# Reading a nanobody interface, swap by swap

The target is a polymerase beta nucleotidyltransferase domain-containing protein from the Patescibacteria group, possibly a single domain of it: MLNKNIIGQINKIVFRFLDPKRDKVFIFGSRASDKAMKFSDIDIGIETKRKIRGSTIEEIKELFEESDIPYTVDVVDFSDVSDKFKKVAKQKVIYLN

The starting binder is a nanobody: QVQLQESGGGLVQPGGSLRLSCTASESLDSLYVLGWYRQISGKERELVARINTIIDFIDYSDSVKGRFTITRDNTKNTVYLQMNSLKRGDTAVYYCNAIGFERGDLEQIWGQGTQVTVSS

The site joins the target's N-terminal segment and helix (Leu2 to Phe15), a patch around Pro20 and Lys24, and its C-terminal end (Ile94 to Asn97). All three binder CDR loops reach it. Residues are numbered sequentially along each chain, without an antibody numbering scheme.

All structures and outcomes here are computed predictions, untested by experiment. Each round alters the reference, meaning the best binder so far.

## Round 1

Q: Asp59, in CDR2, forms a salt bridge with the target's Lys24. Is tyrosine in place of Asp59 harmful or helpful to the complex?

A: Neither; it is predicted to be roughly neutral, and the reference stays. Tyrosine only grazes Lys24, so the salt bridge seems dispensable.

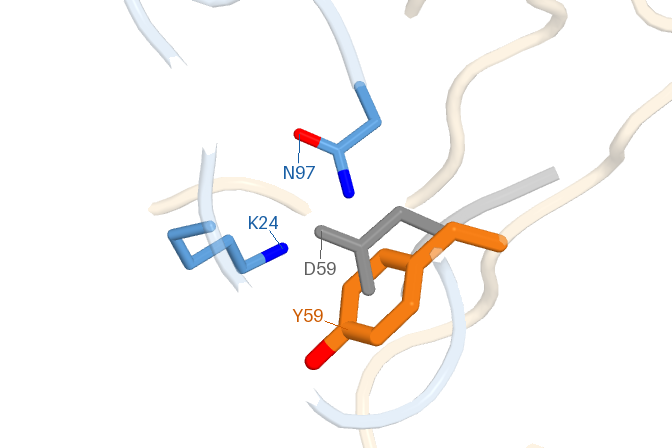
Tyrosine (orange) in place of Asp59 (gray), with the target's Lys24 and Asn97 in blue. Each close-up shows one of several predicted models, with close polar atoms joined by dashes; the text counts only contacts that most of the models share.

## Round 2

Q: Asp105, in CDR3, makes a backbone-to-backbone hydrogen bond with the target's Leu2. Would arginine in place of Asp105 hurt binding?

A: No, the prediction shows no real effect, and the reference stays. Arginine finds no lasting contact. Tolerance of a charge reversal suggests this position contributes little.

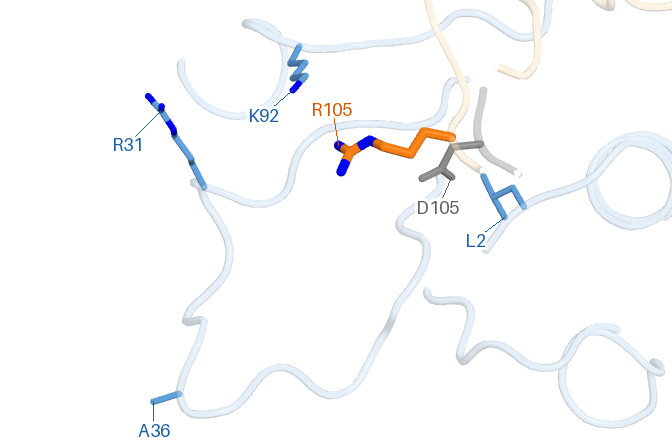
Arginine in place of Asp105, with the target's Leu2, Arg31, Ala36 and Lys92.

## Round 3

Q: Take tryptophan in place of Tyr32, tyrosine in place of Val33 and leucine in place of Gly104. In CDR1, Tyr32 lies against the target's Ile7, Asn11 and Leu96 and hydrogen-bonds to Asn11, while Val33 skims its Tyr95. Gly104, in CDR3, bonds to the target's Leu2 backbone. Does this variant at least match the reference?

A: No, it is predicted to fall far short. No reliable binding arrangement emerges. All three side chains grow, so crowding is plausible, but none can be blamed individually.

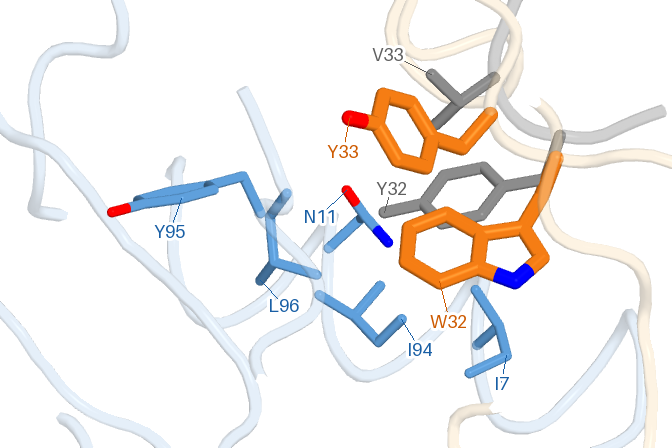
Tryptophan in place of Tyr32 and tyrosine in place of Val33, with the target's Ile7, Asn11, Tyr95 and Leu96.

## Round 4

Q: Leu106, in CDR3, nestles against the target's Leu2, Ile7 and Ile94. Is aspartate in place of Leu106 an upgrade?

A: No, a predicted downgrade, and the binder's placement becomes uncertain. A charge among these hydrocarbon side chains would probably lose water without gaining a partner.

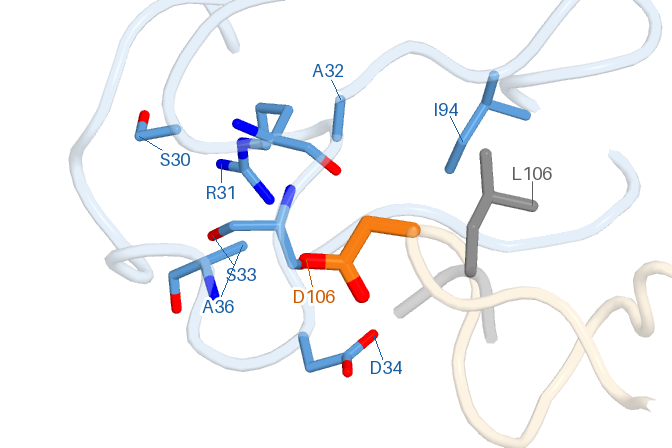
Aspartate in place of Leu106, laid onto the earlier design's pose, with the target's Ser30 to Asp34, Ala36 and Ile94.

## Round 5

Q: Ile54, in CDR2, rests on the target's helix at Ile7, Gly8 and Asn11. Does leucine in place of Ile54 enhance binding?

A: No, it reduces predicted binding, leaving no trustworthy pose. Leucine is similarly hydrophobic but branches farther from the backbone, so this spot may select for shape.

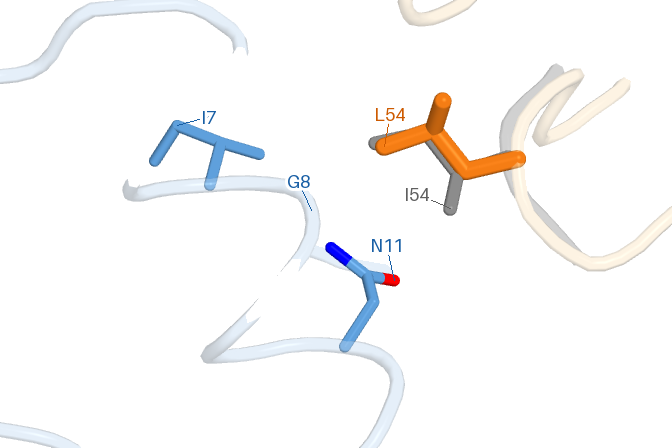
Leucine in place of Ile54, with the target's Ile7, Gly8 and Asn11.

## Round 6

Q: Phe57, in CDR2, covers the target's Pro20 and Lys21. Is leucine in place of Phe57 harmful or helpful?

A: Harmful, by prediction, and the docking is left in doubt. A flat aromatic face suits a proline ring and a lysine's carbon chain, and leucine probably cannot cover them as well.

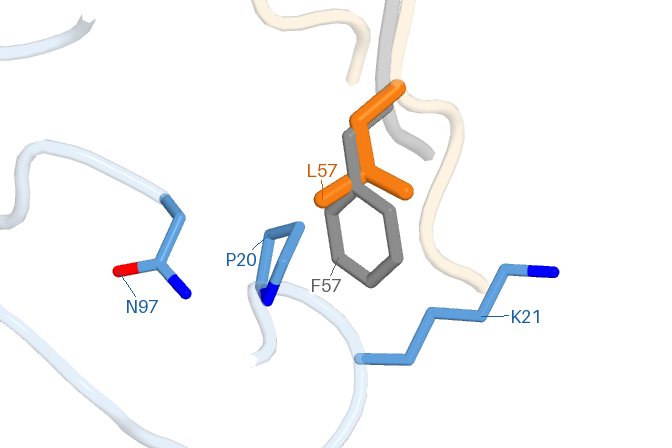
Leucine in place of Phe57, with the target's Pro20, Lys21 and Asn97.

## Round 7

Q: Arg50, in CDR2, leans on the target's Tyr95 and hydrogen-bonds to its Asn97 backbone, but sits near its likewise positive Lys24. Would serine in place of Arg50 hurt binding?

A: Yes, it is predicted to hurt, and the complex has no dependable geometry. Arginine's reach to the target's C-terminal end may outweigh any repulsion.

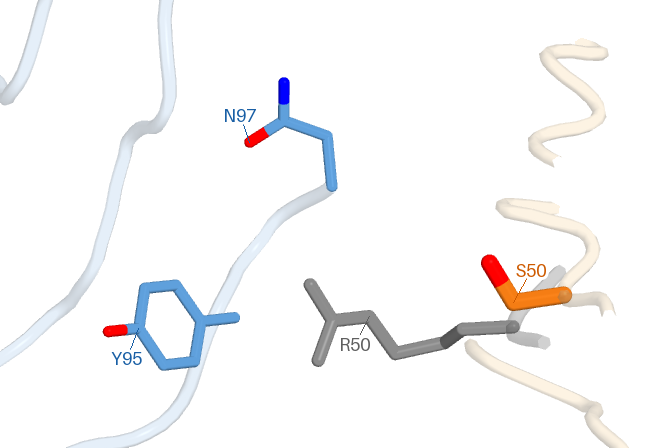
Serine in place of Arg50, with the target's Tyr95 and Asn97.

## Round 8

Q: Leu106 touches the target's Leu2, Ile7 and Ile94. Does threonine in place of Leu106 keep the binder at least level with the reference?

A: No, it is expected to fall short, and its position on the target is unresolved. Threonine is uncharged but small and polar, suggesting that this patch needs hydrophobic bulk.

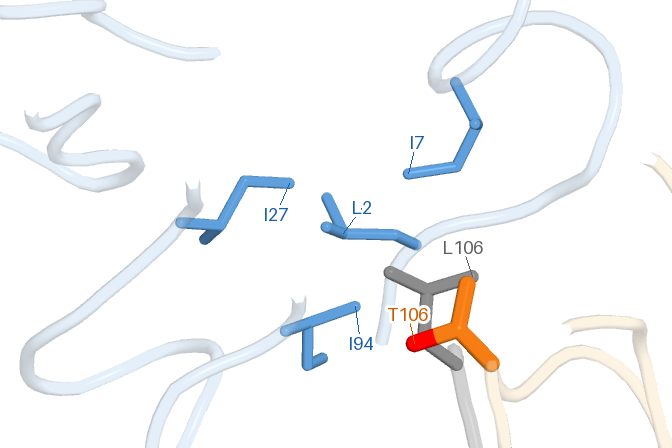
Threonine in place of Leu106, with the target's Leu2, Ile7, Ile27 and Ile94.

## Round 9

Q: Tyr32 contacts the target's Ile7, Asn11 and Leu96, with a hydrogen bond to Asn11. Is phenylalanine in place of Tyr32 an upgrade?

A: Yes, a large predicted upgrade, and it becomes the reference. Phe32 keeps only the Ile7 contact. Fewer contacts do not explain a gain, but the hydroxyl may have been cramped or costly to bury despite its hydrogen bond.

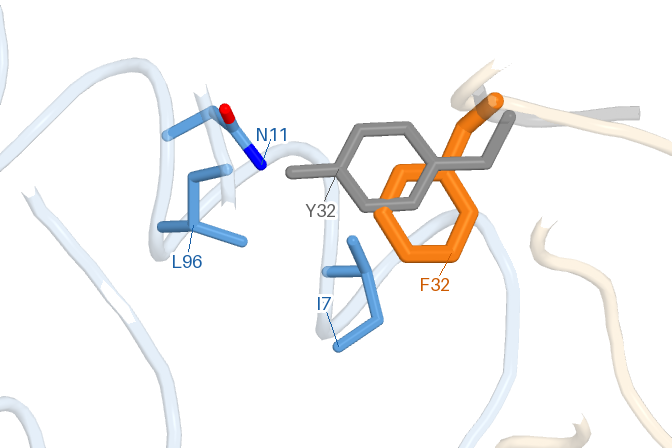
Phenylalanine in place of Tyr32, with the target's Ile7, Asn11 and Leu96.

## Round 10

Q: Arg50, still near the target's Lys24, now lies along its Tyr95 and Asn97 and bonds to the Asn97 backbone. Does glutamine in place of Arg50 enhance binding?

A: No, computed binding declines. Glutamine keeps both Asn97 interactions and removes the like-charge pairing, but loses Tyr95. Together with the serine result, this suggests that reaching that ring matters.

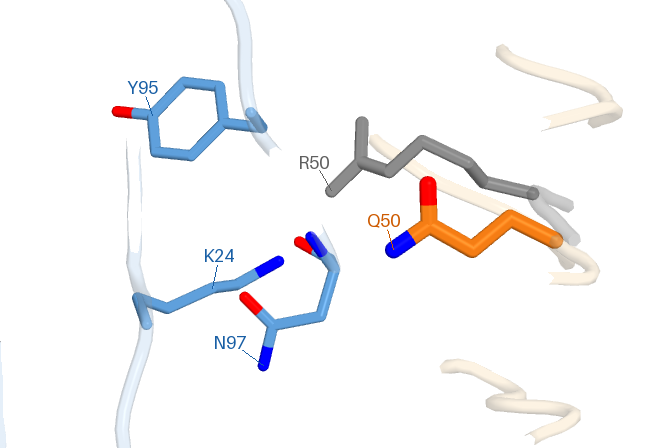
Glutamine in place of Arg50, with the target's Lys24, Tyr95 and Asn97.

## Round 11

Q: Phe101, in CDR3, spans the target's Leu2, Asn3, Lys4 and Ile7. Is valine in place of Phe101 harmful or helpful?

A: Helpful in the prediction, so this is the new reference. Valine gives up Lys4 and keeps the others. A compact hydrophobic group may sit more comfortably at the start of the helix.

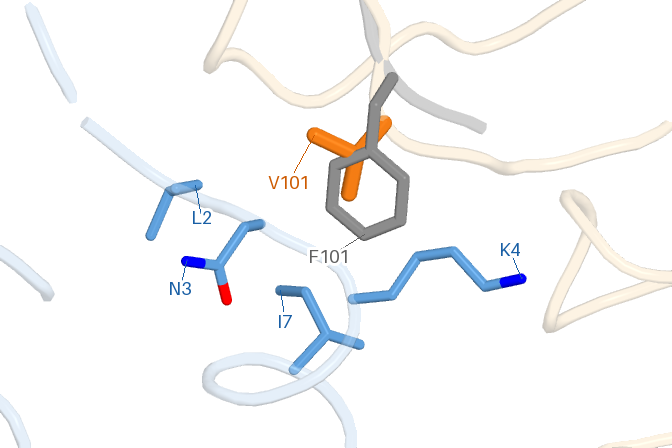
Valine in place of Phe101, with the target's Leu2, Asn3, Lys4 and Ile7.

## Round 12

Q: Ile55, in CDR2, fits against the target's Phe15 and Pro20. Would leucine in place of Ile55 hurt binding?

A: Yes, it is predicted to hurt badly. Leucine retains Phe15 but loses Pro20. Isoleucine's branching apparently lets it meet both.

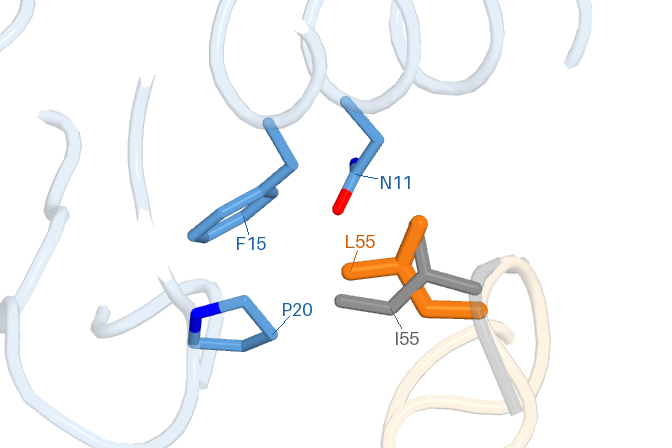
Leucine in place of Ile55, with the target's Asn11, Phe15 and Pro20.

## Round 13

Q: Asp59 still pairs with the target's Lys24. Does glycine in place of Asp59 give a binder at least as good as the reference?

A: Yes, it is predicted to surpass it, and is carried forward. Gly59 has no persistent target contact, but the binder's Ile55 now reaches the target's Asn11. Since tyrosine removes the salt bridge without benefit, the gain may come from glycine's small size or flexibility letting CDR2 settle.

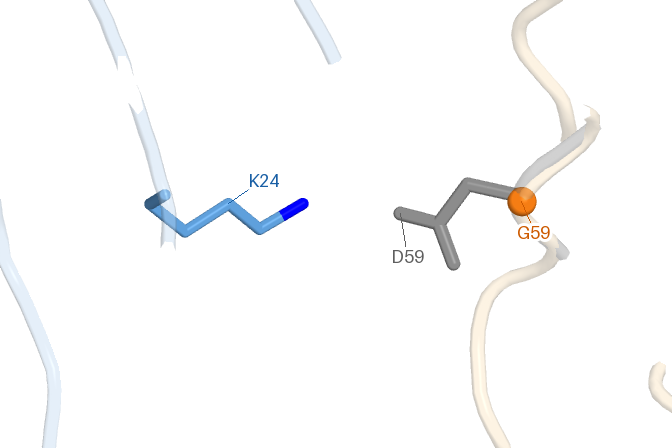
Glycine in place of Asp59, with the target's Lys24.

## Round 14

Q: CDR3 receives serine in place of Gly100, glycine in place of Asp105 and leucine in place of Gln108. Gly100 has no regular target contact, Asp105 now forms a salt bridge with the target's Arg31, and Gln108 brushes its Val93. Is this an upgrade?

A: No, a modelled downgrade. Ser100 finds no partner, while Gly105 and Leu108 merely graze the target's Leu2 and Ile94, respectively. The salt bridge disappears, but a changed loop shape could also be responsible, and the swaps cannot be separated.

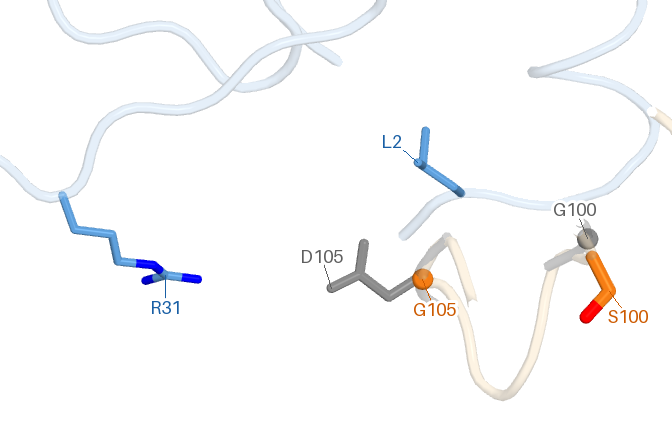
Glycine in place of Asp105 and serine in place of Gly100, with the target's Leu2 and Arg31.

## Round 15

Q: Val33 now sits against the target's Leu96. Does phenylalanine in place of Val33 enhance binding?

A: No, predicted binding drops sharply. Phe33 still meets Leu96, but the binder's Arg50 leaves the target's Asn97 and Lys24 and bonds to its Tyr95 backbone instead. The binder's Phe32 also picks up the target's Lys4. The ring seems too bulky, displacing its neighbours.

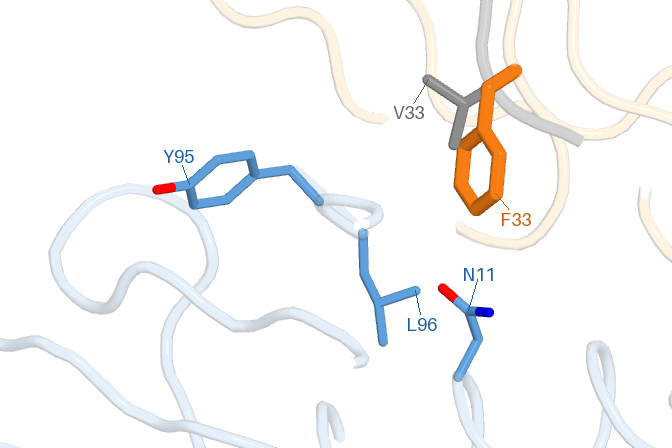
Phenylalanine in place of Val33, with the target's Asn11, Tyr95 and Leu96.

## Round 16

Q: Consider isoleucine in place of Val33, aspartate in place of Ile54 and aspartate in place of Gly59. Val33 touches the target's Leu96, Ile54 covers its Ile7, Gly8, Asn11 and Lys12, and Gly59 has no stable partner. Is the combination harmful or helpful?

A: Very harmful, as computed. Ile33 keeps Leu96 and Asp59 restores the Lys24 salt bridge. Asp54 holds only Asn11, now with a hydrogen bond, and the binder's Val101 loses the target's Ile7. Lost hydrophobic cover on the helix is a likely cause, though undoing the favorable glycine may contribute.

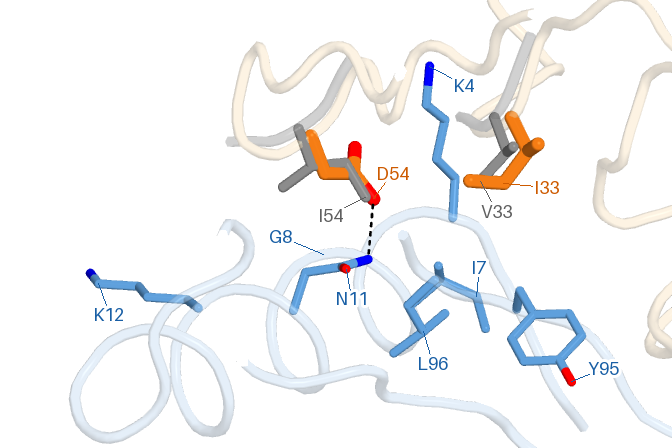
Aspartate in place of Ile54 and isoleucine in place of Val33, with the target's Ile7, Gly8, Asn11, Lys12 and Leu96.

## Round 17

Q: Leu106 now contacts the target's Leu2, Ile7, Ile27 and Ile94. Would glutamate in place of Leu106 hurt binding?

A: Yes, severely, according to the prediction. Glutamate keeps only Leu2 and Ile94. The binder's Ile55 and Val101 lose the target's Asn11 and Ile7, respectively, although its Gly104 gains a backbone bond to the target's Met1. As with aspartate and threonine, polarity appears ill-suited here.

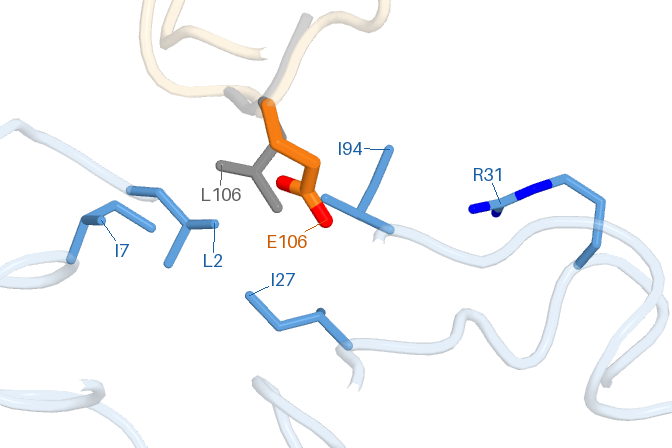
Glutamate in place of Leu106, with the target's Leu2, Ile7, Ile27, Arg31 and Ile94.

## Round 18

Q: Asp105 pairs with the target's Arg31. Does glutamate in place of Asp105 clear the bar set by the reference?

A: Yes, it is predicted to roughly match it, so the reference stays. Glutamate loses the salt bridge and only skims the target's Leu2, Lys35 and Ala36. This ion pair also seems optional.

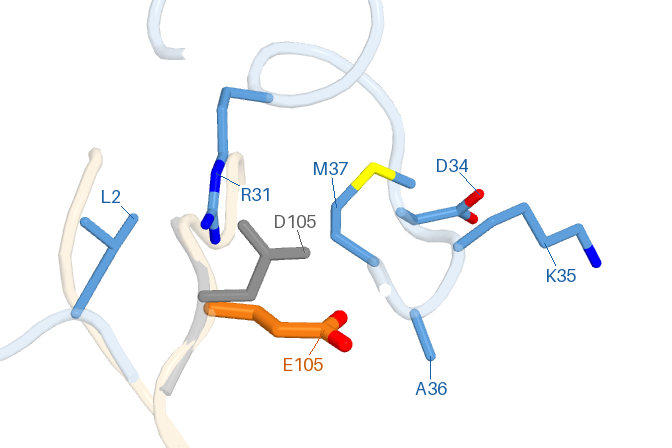
Glutamate in place of Asp105, with the target's Leu2, Arg31, Lys35 and Ala36.

## Round 19

Q: Take isoleucine in place of Val33, valine in place of Ile99 and glutamate in place of Asp105. The old residues meet the target's Leu96, Ile94 and Arg31, respectively, the last through a salt bridge. Is this an upgrade?

A: Yes, a predicted upgrade, and it becomes the reference. Ile33 keeps Leu96, Val99 in CDR3 keeps Ile94, and Glu105 trades the salt bridge for glancing contact with the target's Leu2 and Lys35. Glutamate alone is neutral, so the hydrophobic swaps may refine the fit, but neither is isolated and the contacts do not explain the gain.

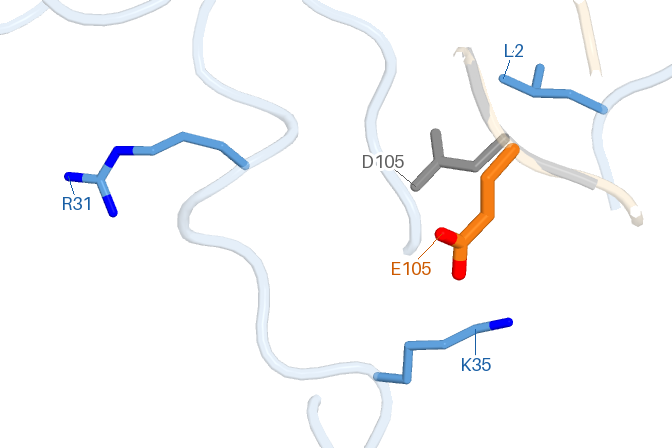
Glutamate in place of Asp105, with the target's Leu2, Arg31 and Lys35.

## What this target wants

The best design overall comes from round 19, with a confidently modelled interface and a predicted outcome far better than the start. It carries Phe32, Ile33, Gly59, Val99, Val101 and Glu105.

Its sequence is: QVQLQESGGGLVQPGGSLRLSCTASESLDSLFILGWYRQISGKERELVARINTIIDFIGYSDSVKGRFTITRDNTKNTVYLQMNSLKRGDTAVYYCNAVGVERGELEQIWGQGTQVTVSS

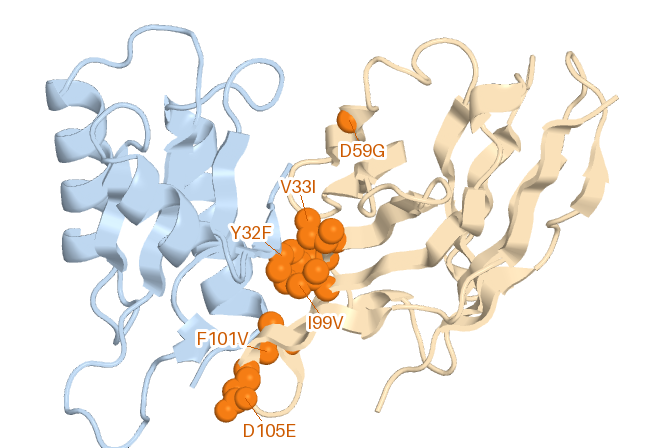
The final complex, with the target pale blue, the binder pale orange and the side chains that differ from the start as orange spheres.

The predictions favor closely fitted hydrophobic side chains. The binder's Phe32, Ile54, Val101 and Leu106 converge on the target's Ile7, with Leu106 also covering Leu2, Ile27 and Ile94. The binder's Ile55 and Phe57 cover the target's Phe15 and Pro20 region, while modest branched residues at binder positions 33 and 99 meet its Leu96 and Ile94.

Among polar contacts, the predictions favor the binder's long Arg50, reaching the target's Tyr95 and Asn97. Hydrogen bonds from the binder's Asp29, Asn52 and Gly104 also persist, though none is tested alone. Salt bridges from binder positions 59 and 105 appear unnecessary: glycine does best at 59, and 105 tolerates either charge.

The predictions disfavor polar or charged residues at binder position 106, an aromatic ring at 33, shorter side chains at 50, and leucine at 54, 55 or 57. On this surface, shape appears to matter as much as hydrophobicity.